Minibinder variants against Liquorilactobacillus acetyl-CoA carboxylase

The target is acetyl-CoA carboxylase from Liquorilactobacillus.

Target sequence, possibly a single domain: MAEMPSNNQAIKETYLISQRITQHFHPHTKARYQILVVNNRFDQVFNFFFELQRSSQLPHSFPLHQVTYYDLAFLEKIIQLLQAEYGFTFTFRNFTGLFWPSTQQKISKHFRFKLANNLFNKDNLANNNSQNS

Starting binder sequence: GEDMTPEEGAARRAELNAQLDVLNKRYDRAAAEKLRGDITQAQQNEIFRRSMREAAPIVKEFGEVLERSQ

A model of the two together, with the target as the first chain:
């Protein structure tokens, strides 16, 4: 692989994924939604799928996007942006033993960059300094 | 019309990239601030959400210009 993609490429790829989520997501009840992120180590790509499962049915999977710049730091930016926007469950397949390079967090099966920095206190006005962790 | 010359398309895409670069700098700054402990994860996420909202029409136009300037 030649050089790194341009500085704004992660934003462009995040937008493409978001656009395709919007094409498939309908906020009707009785369905479970998740984003599946597959690390294809053989082809050296990250594949994104939107999965929908209605009760007692097989899951339905829609391809969202293939990230071809095979770099965990690049993927980390995309996941941070997506998880800031969406509350869907993210499932990471074939990432066992890997860590996000910038944040040094383990990539667990259902990993999420936590919003719970203020879990310690609700309003956080009295404990603003606890939000730094 | 709808069609653009390749030169016109390239010029417009360069303008749109410059706008996206400003937003990308906000992302990079917020991520660095979070790692240093200067802001919370919630604050970082709010900056990210806002930046992506601003980016959406820009990236949409970028794709349309690319398609129409072929």
């Amino acid at each position: 692989m030649a050089e790194m993609p341009s500085n704004n490429q992660a934003i462009k790829e995040t937008y493409l994924i978001s656009q395709r989520i919007t094409q498939h997501f309908h906020p009707h009840t009785k369905a479970r939604y998740q984003i599946l992120v597959v690390n294809n180590r053989f082809d050296q790509v990250f594949n994104f799928f939107f999965e929908l499962q209605r009760s007692s049915q097989l899951p339905h999977s829609f391809p969202l996007h293939q990230v071809t710049y095979y770099d965990l730091a690049f993927l980390e930016k995309i996941i941070q942006l997506l998880q800031a926007e969406y509350g869907f469950t993210f499932t990471f397949r074939n990432f066992t033993g890997l860590f996000w390079p910038s944040t040094q967090q383990k990539i667990s099966k259902h990993f999420r960059f936590k919003l719970a920095n203020n879990l310690f206190n609700k309003d956080n006005l009295a404990n603003n300094n606890s939000q730094n962790s | 019309g709808e069609d653009m010359t390749p030169e016109e398309g390239a010029a417009r895409r360069a303008e749109l990239n410059a706008q996206l670069d400003v937003l990308n700098k906000r992302y990079d700054r917020a991520a660095a601030e979070k790692l240093r402990g200067d802001i919370t994860q919630a604050q970082q996420n709010e900056i990210f959400r806002r930046s992506m909202r601003e980016a959406a029409p820009i990236v949409k136009e970028f794709g349309e210009v690319l398609e129409r300037s072929q």

All structures and binding effects described here are computational predictions, and none comes from an experimental measurement.

Design 1. M52Y, in helix 2 of the binder, gives a large predicted loss against the starting sequence, which is the initial baseline. M52 lies against target T14, Y15 and L81, whereas the tyrosine variant cannot be placed on the target with confidence. Methionine can bend to fit this largely nonpolar patch, and a rigid ring with a polar tip probably cannot.

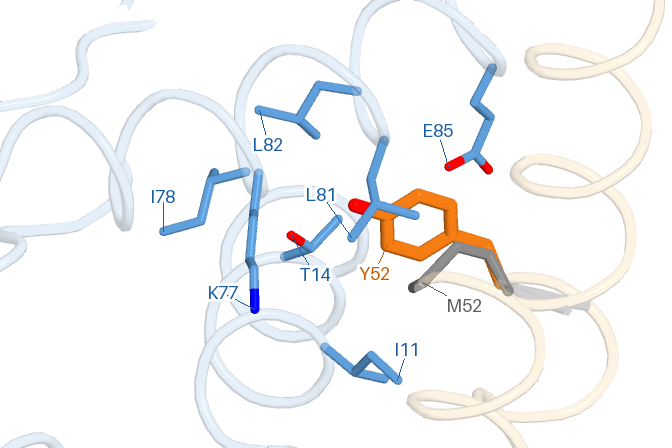
M52Y overlaid on the baseline pose, with the old side chain in gray, the new one in orange and target residues, including I11, T14, L81 and E85, in blue. Each close-up shows one of several predicted models, with close polar atoms joined by dashes; the description keeps to bonds found in a majority of the models.

Design 2. T40K, in a binder loop, is strongly disfavored by the calculation. T40 only grazes target N117, and the lysine variant has no reliable binding mode. So slight a contact does not explain the result. Threonine just ahead of a helix often stabilizes its first turn, so the cost may lie in the binder's own shape.

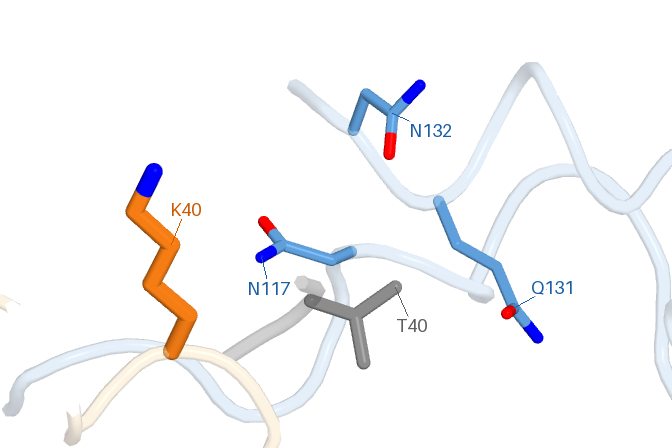
T40K overlaid on the baseline pose, with target N117, Q131 and N132.

Design 3. With F48M in helix 2, predicted affinity is much lower. The F48 ring covers target Q80, L81 and A84, and without it the placement of the binder becomes uncertain. Methionine is also hydrophobic, which suggests that this stretch of target helix needs the broad, flat surface of the ring as well as its nonpolar character.

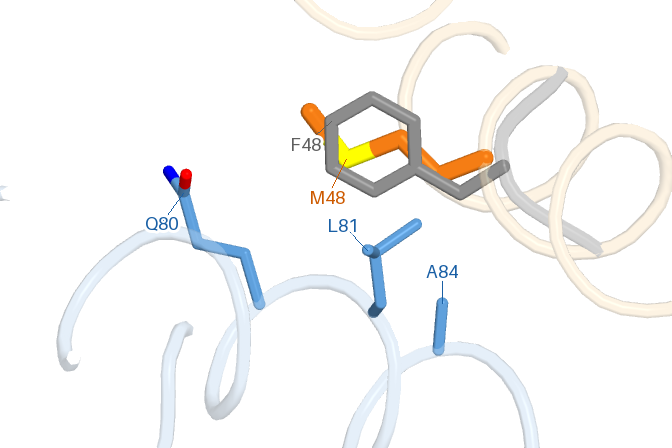
F48M superimposed on the baseline pose, beside target Q80, L81 and A84.

Design 4. R49I, in helix 2, is predicted to bind far worse. R49 donates a hydrogen bond to the backbone of target A84 and rests against A84 and E85, where its positive charge should suit the glutamate. The variant yields no dependable complex, plausibly because isoleucine has neither the reach nor the polar end of arginine.

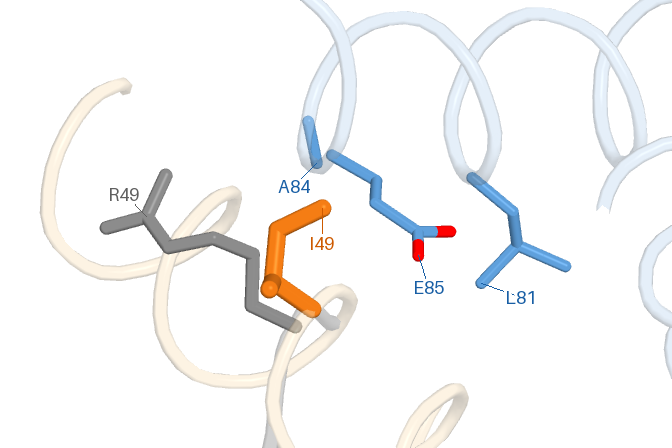
R49I overlaid on the baseline pose, with target L81, A84 and E85.

Design 5. K25E, in helix 1, is strongly favored by the calculation. Neither the lysine nor the glutamate keeps a steady contact with the target, so the contacts do not account for the gain. Reversing the charge might relieve repulsion from nearby basic residues in the binder, or better complement target lysines such as K12 and K77, but both ideas are conjecture. K25E is carried forward as the baseline.

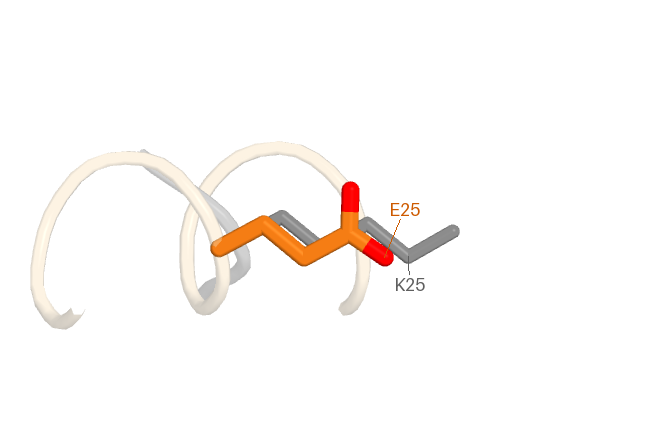
K25E on the binder, with no target residue close enough to be drawn.

Design 6. A55Y, in helix 2, is computed to be highly unfavorable relative to the K25E baseline. A55 makes only glancing contact with target I11, and the tyrosine variant finds no convincing position on the target. A light contact need not mean spare room, and the small alanine may be what allows the two surfaces to approach.

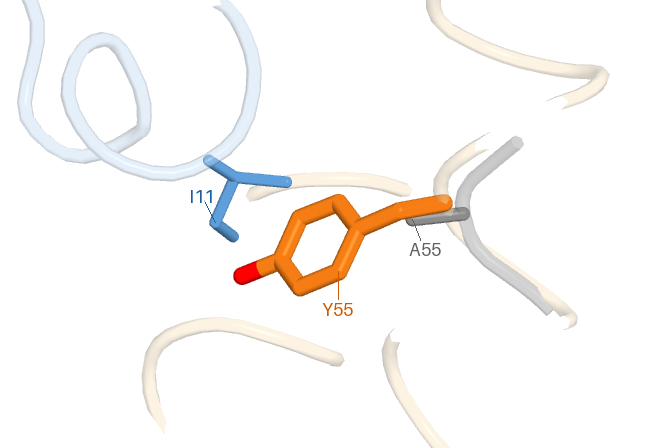
A55Y superimposed on the baseline pose, next to target I11.

Design 7. R49A produces a large predicted loss. Trimming the side chain to a methyl group removes the atoms that hydrogen-bond to the backbone of target A84, along with most of the surface that meets A84 and E85. The complex is no longer well defined. Since alanine and isoleucine both fare badly, the missing arginine is a likelier cause than crowding by its replacement.

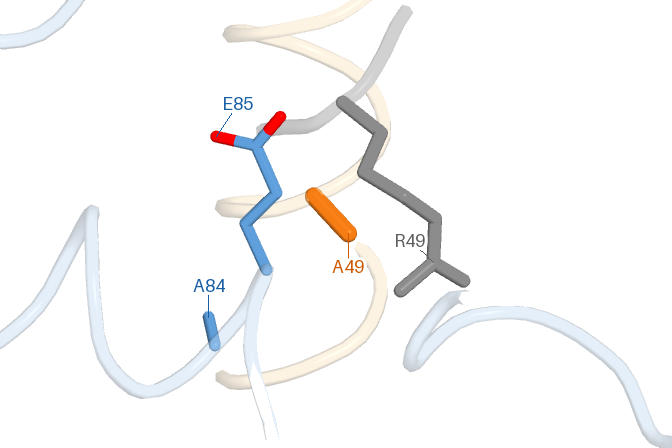
R49A with target A84 and E85.

Design 8. Predicted affinity is lower with Q41W, near the start of helix 2. Q41 lies along the target loop at F113, K114 and L115, and tryptophan meets the same residues. The larger ring thus finds no new partner, though the unchanged contacts leave the reason for the loss unclear.

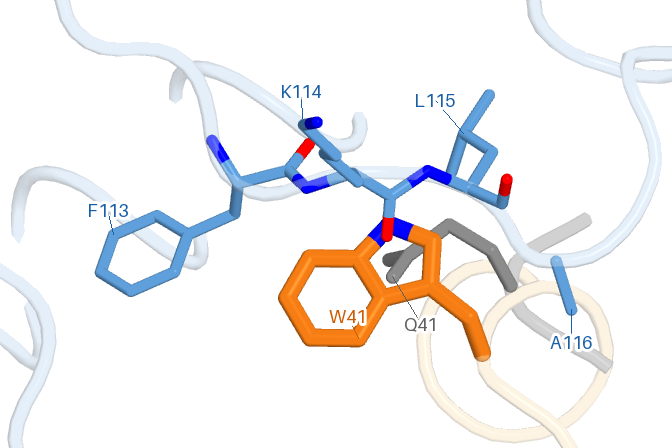
Q41W beside target F113, K114, L115 and A116.

Design 9. N24L, in helix 1, is heavily disfavored by the calculation. In the baseline, N24 sits against target N7, N8 and I11 and forms hydrogen bonds with the N7 backbone and with K77. No trustworthy pose emerges with leucine. It cannot make those side-chain bonds, and its forked end may fit the site too poorly to compensate.

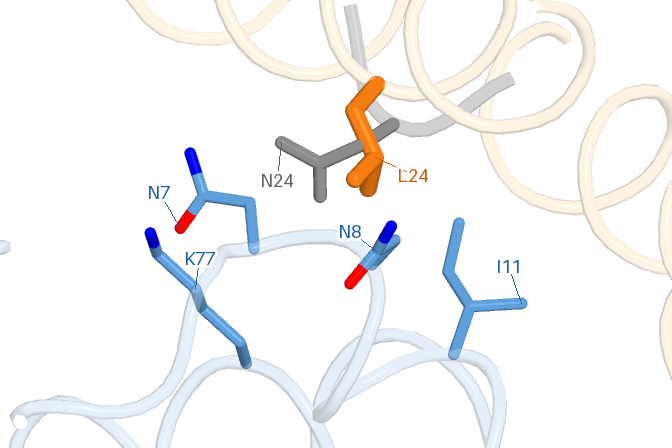
N24L among target N7, N8, I11 and K77.

Design 10. N24Y is predicted to bind much worse. The contacts of asparagine with target N7, N8, I11 and K77 give way to an uncertain placement of the whole binder. Tyrosine can form hydrogen bonds, but its hydroxyl sits at the far end of a rigid ring that is probably too bulky for this site.

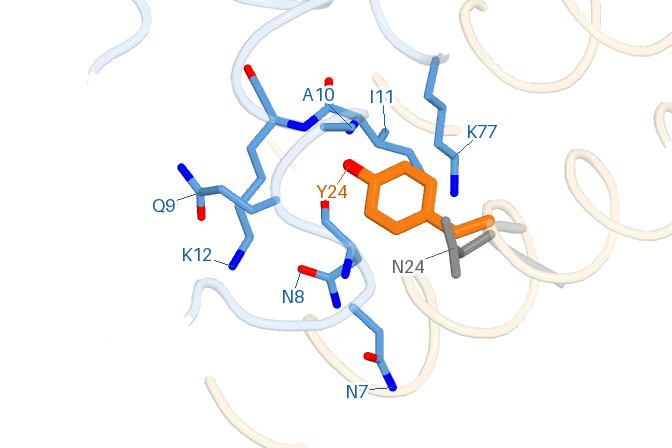
N24Y overlaid on the baseline pose, with target N7 through K12 and K77.

Design 11. For D21H, in helix 1, the predicted loss is large. D21 forms a hydrogen bond with target N8, while the histidine variant has no well-defined bound arrangement. A short carboxylate is a good acceptor for an asparagine partner, and the larger, mostly neutral imidazole may fail to reproduce its geometry or charge.

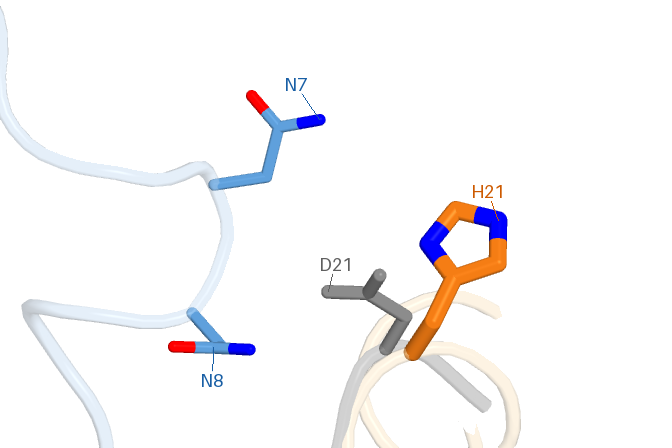
D21H superimposed on the baseline pose, near target N7 and N8.

Design 12. A56L, in helix 2, lowers predicted affinity sharply. The methyl group of A56 rests against target Y15, and with leucine the binder cannot be positioned reliably. The likely reading is that helix 2 already lies close to the tyrosine ring, so added hydrophobic bulk pushes the surfaces apart.

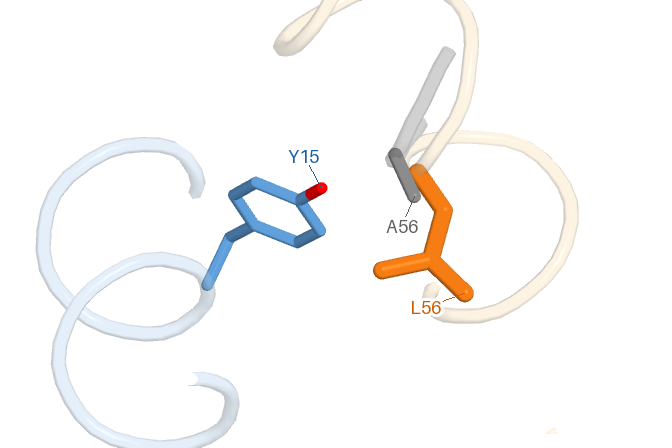
A56L next to target Y15.

Design 13. R49I, this time on the K25E baseline, is computed to be very unfavorable. As in design 4, no credible complex forms once the arginine that meets target A84 and E85 is gone. Whatever K25E contributes, it does not appear to make those contacts dispensable.

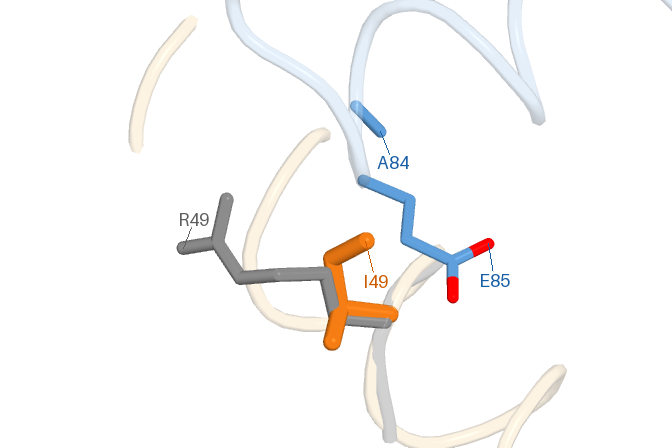
R49I overlaid on the K25E baseline pose, with target A84 and E85.

Design 14. N24M gives a predicted gain. M24 stays against target N7, N8 and I11 but gives up the hydrogen bonds to the N7 backbone and K77. Elsewhere, binder A55 settles against target I11. The hydrogen bonds are therefore not essential in the model, and their loss alone cannot explain designs 9 and 10. A flexible, unbranched chain probably follows this surface in a way that leucine and tyrosine cannot. The baseline now carries N24M and K25E.

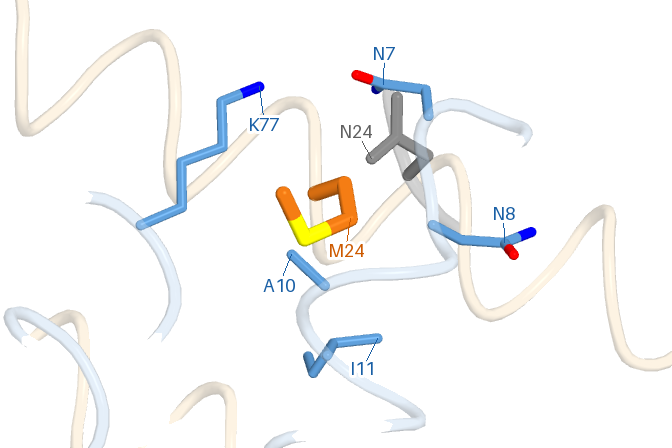
N24M among target N7, N8, A10, I11 and K77.

Design 15. Q43W, in helix 2, is predicted to bind far worse. Neither glutamine nor tryptophan has a lasting contact with the target here, yet the binder shifts its pose. Direct contacts offer no explanation, and the large aromatic group may act indirectly by altering how the binder's helices sit together.

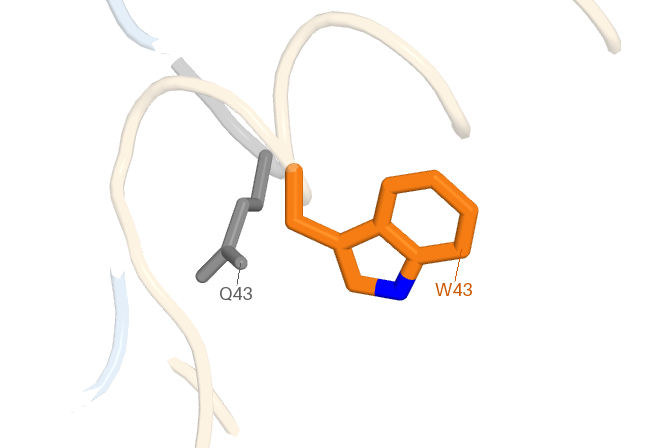
Q43W with the baseline binder overlaid on the variant's pose and no target residue near enough to be drawn.

Design 16. Y27I, in helix 1, is favored by the calculation. Y27 leans on target K77 and L81 and hydrogen-bonds to Q80. I27 keeps L81, drops K77 and Q80, and picks up target I11, while binder A55 loses its own contact with I11. A compact hydrophobic side chain spanning I11 and L81 seems to suit this site better than a ring reaching toward polar neighbors. Y27I joins N24M and K25E in the baseline.

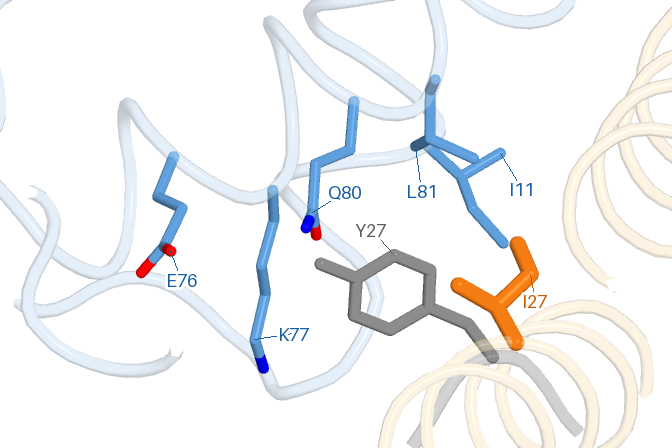
Y27I with target I11, E76, K77, Q80 and L81.

Design 17. I27L is computed to be unfavorable. Leucine still touches target I11 and L81, but the binder moves. Binder L20, D21 and M24 gain packing contacts with target I11, N8 and A10, respectively. Meanwhile, binder N17 loses its hydrogen bond to target K12, and binder L35 leaves target S102 and T103. Moving the branch point of the side chain appears to reposition helix 1, at a cost that the new contacts do not repay.

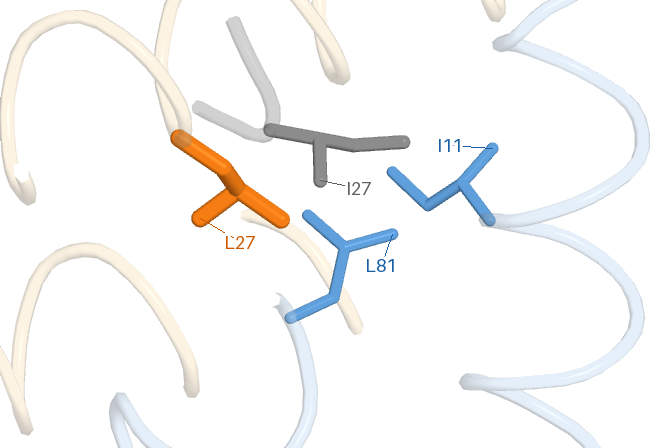
I27L with target I11 and L81.

Design 18. N17E, in helix 1, leaves predicted affinity about the same. Both residues hydrogen-bond to target N8 through backbone and side chain, and the hydrogen bond to target K12 becomes a salt bridge. The added attraction may be offset by the cost of drawing charged groups out of water. The baseline keeps N17.

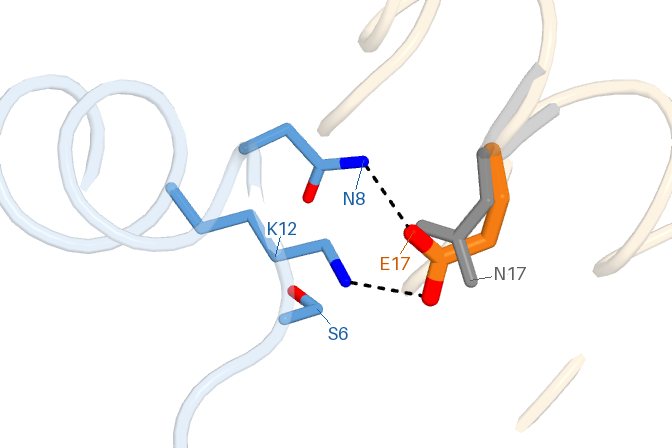
N17E near target S6, N8 and K12.

The best design overall is design 16, which combines N24M, K25E and Y27I. It is predicted to bind far better than the starting binder, and its interface is modelled with confidence.

Final binder sequence: GEDMTPEEGAARRAELNAQLDVLMERIDRAAAEKLRGDITQAQQNEIFRRSMREAAPIVKEFGEVLERSQ

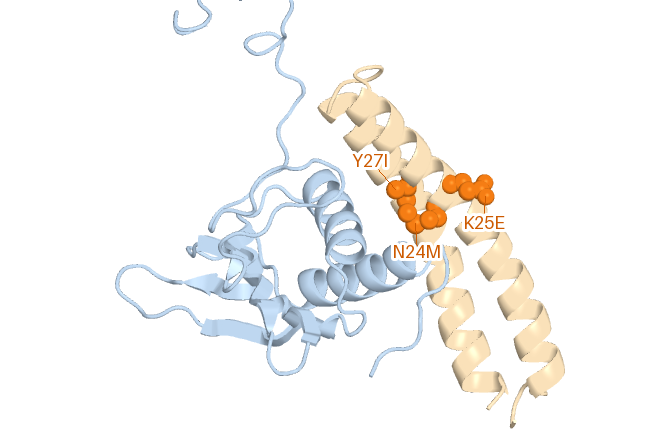
The whole final complex, with the target in pale blue, the binder in pale orange and the side chains changed by N24M, K25E and Y27I as orange spheres.

The predictions favor a binder that covers target I11, T14, Y15, L81 and A84 with closely fitted nonpolar side chains. On the binder, that means flexible methionines at 24 and 52, isoleucine at 27, a phenylalanine ring at 48 and small alanines at 55 and 56. Binder L20, V59 and F62 extend this surface around target K12, although their importance is untested.

Around that core, the calculation favors keeping binder D21 for its hydrogen bond to target N8, and binder R49 for its reach to target A84 and E85. Binder position 17 accepts asparagine or glutamate opposite target N8 and K12, and binder D28, never varied, forms a salt bridge with target K77. Away from the contacts, glutamate is strongly preferred to lysine at binder position 25.

The predictions argue against the bulkier replacements tried at binder positions 21, 41, 52, 55 and 56, against shortening R49, and against giving up the F48 ring. They also disfavor lysine at 40 and tryptophan at 43, despite little or no target contact at those positions. At 24 and 27, leucine and tyrosine both fall short of the preferred residue, which suggests that this target rewards a matching shape more than hydrophobicity or size alone.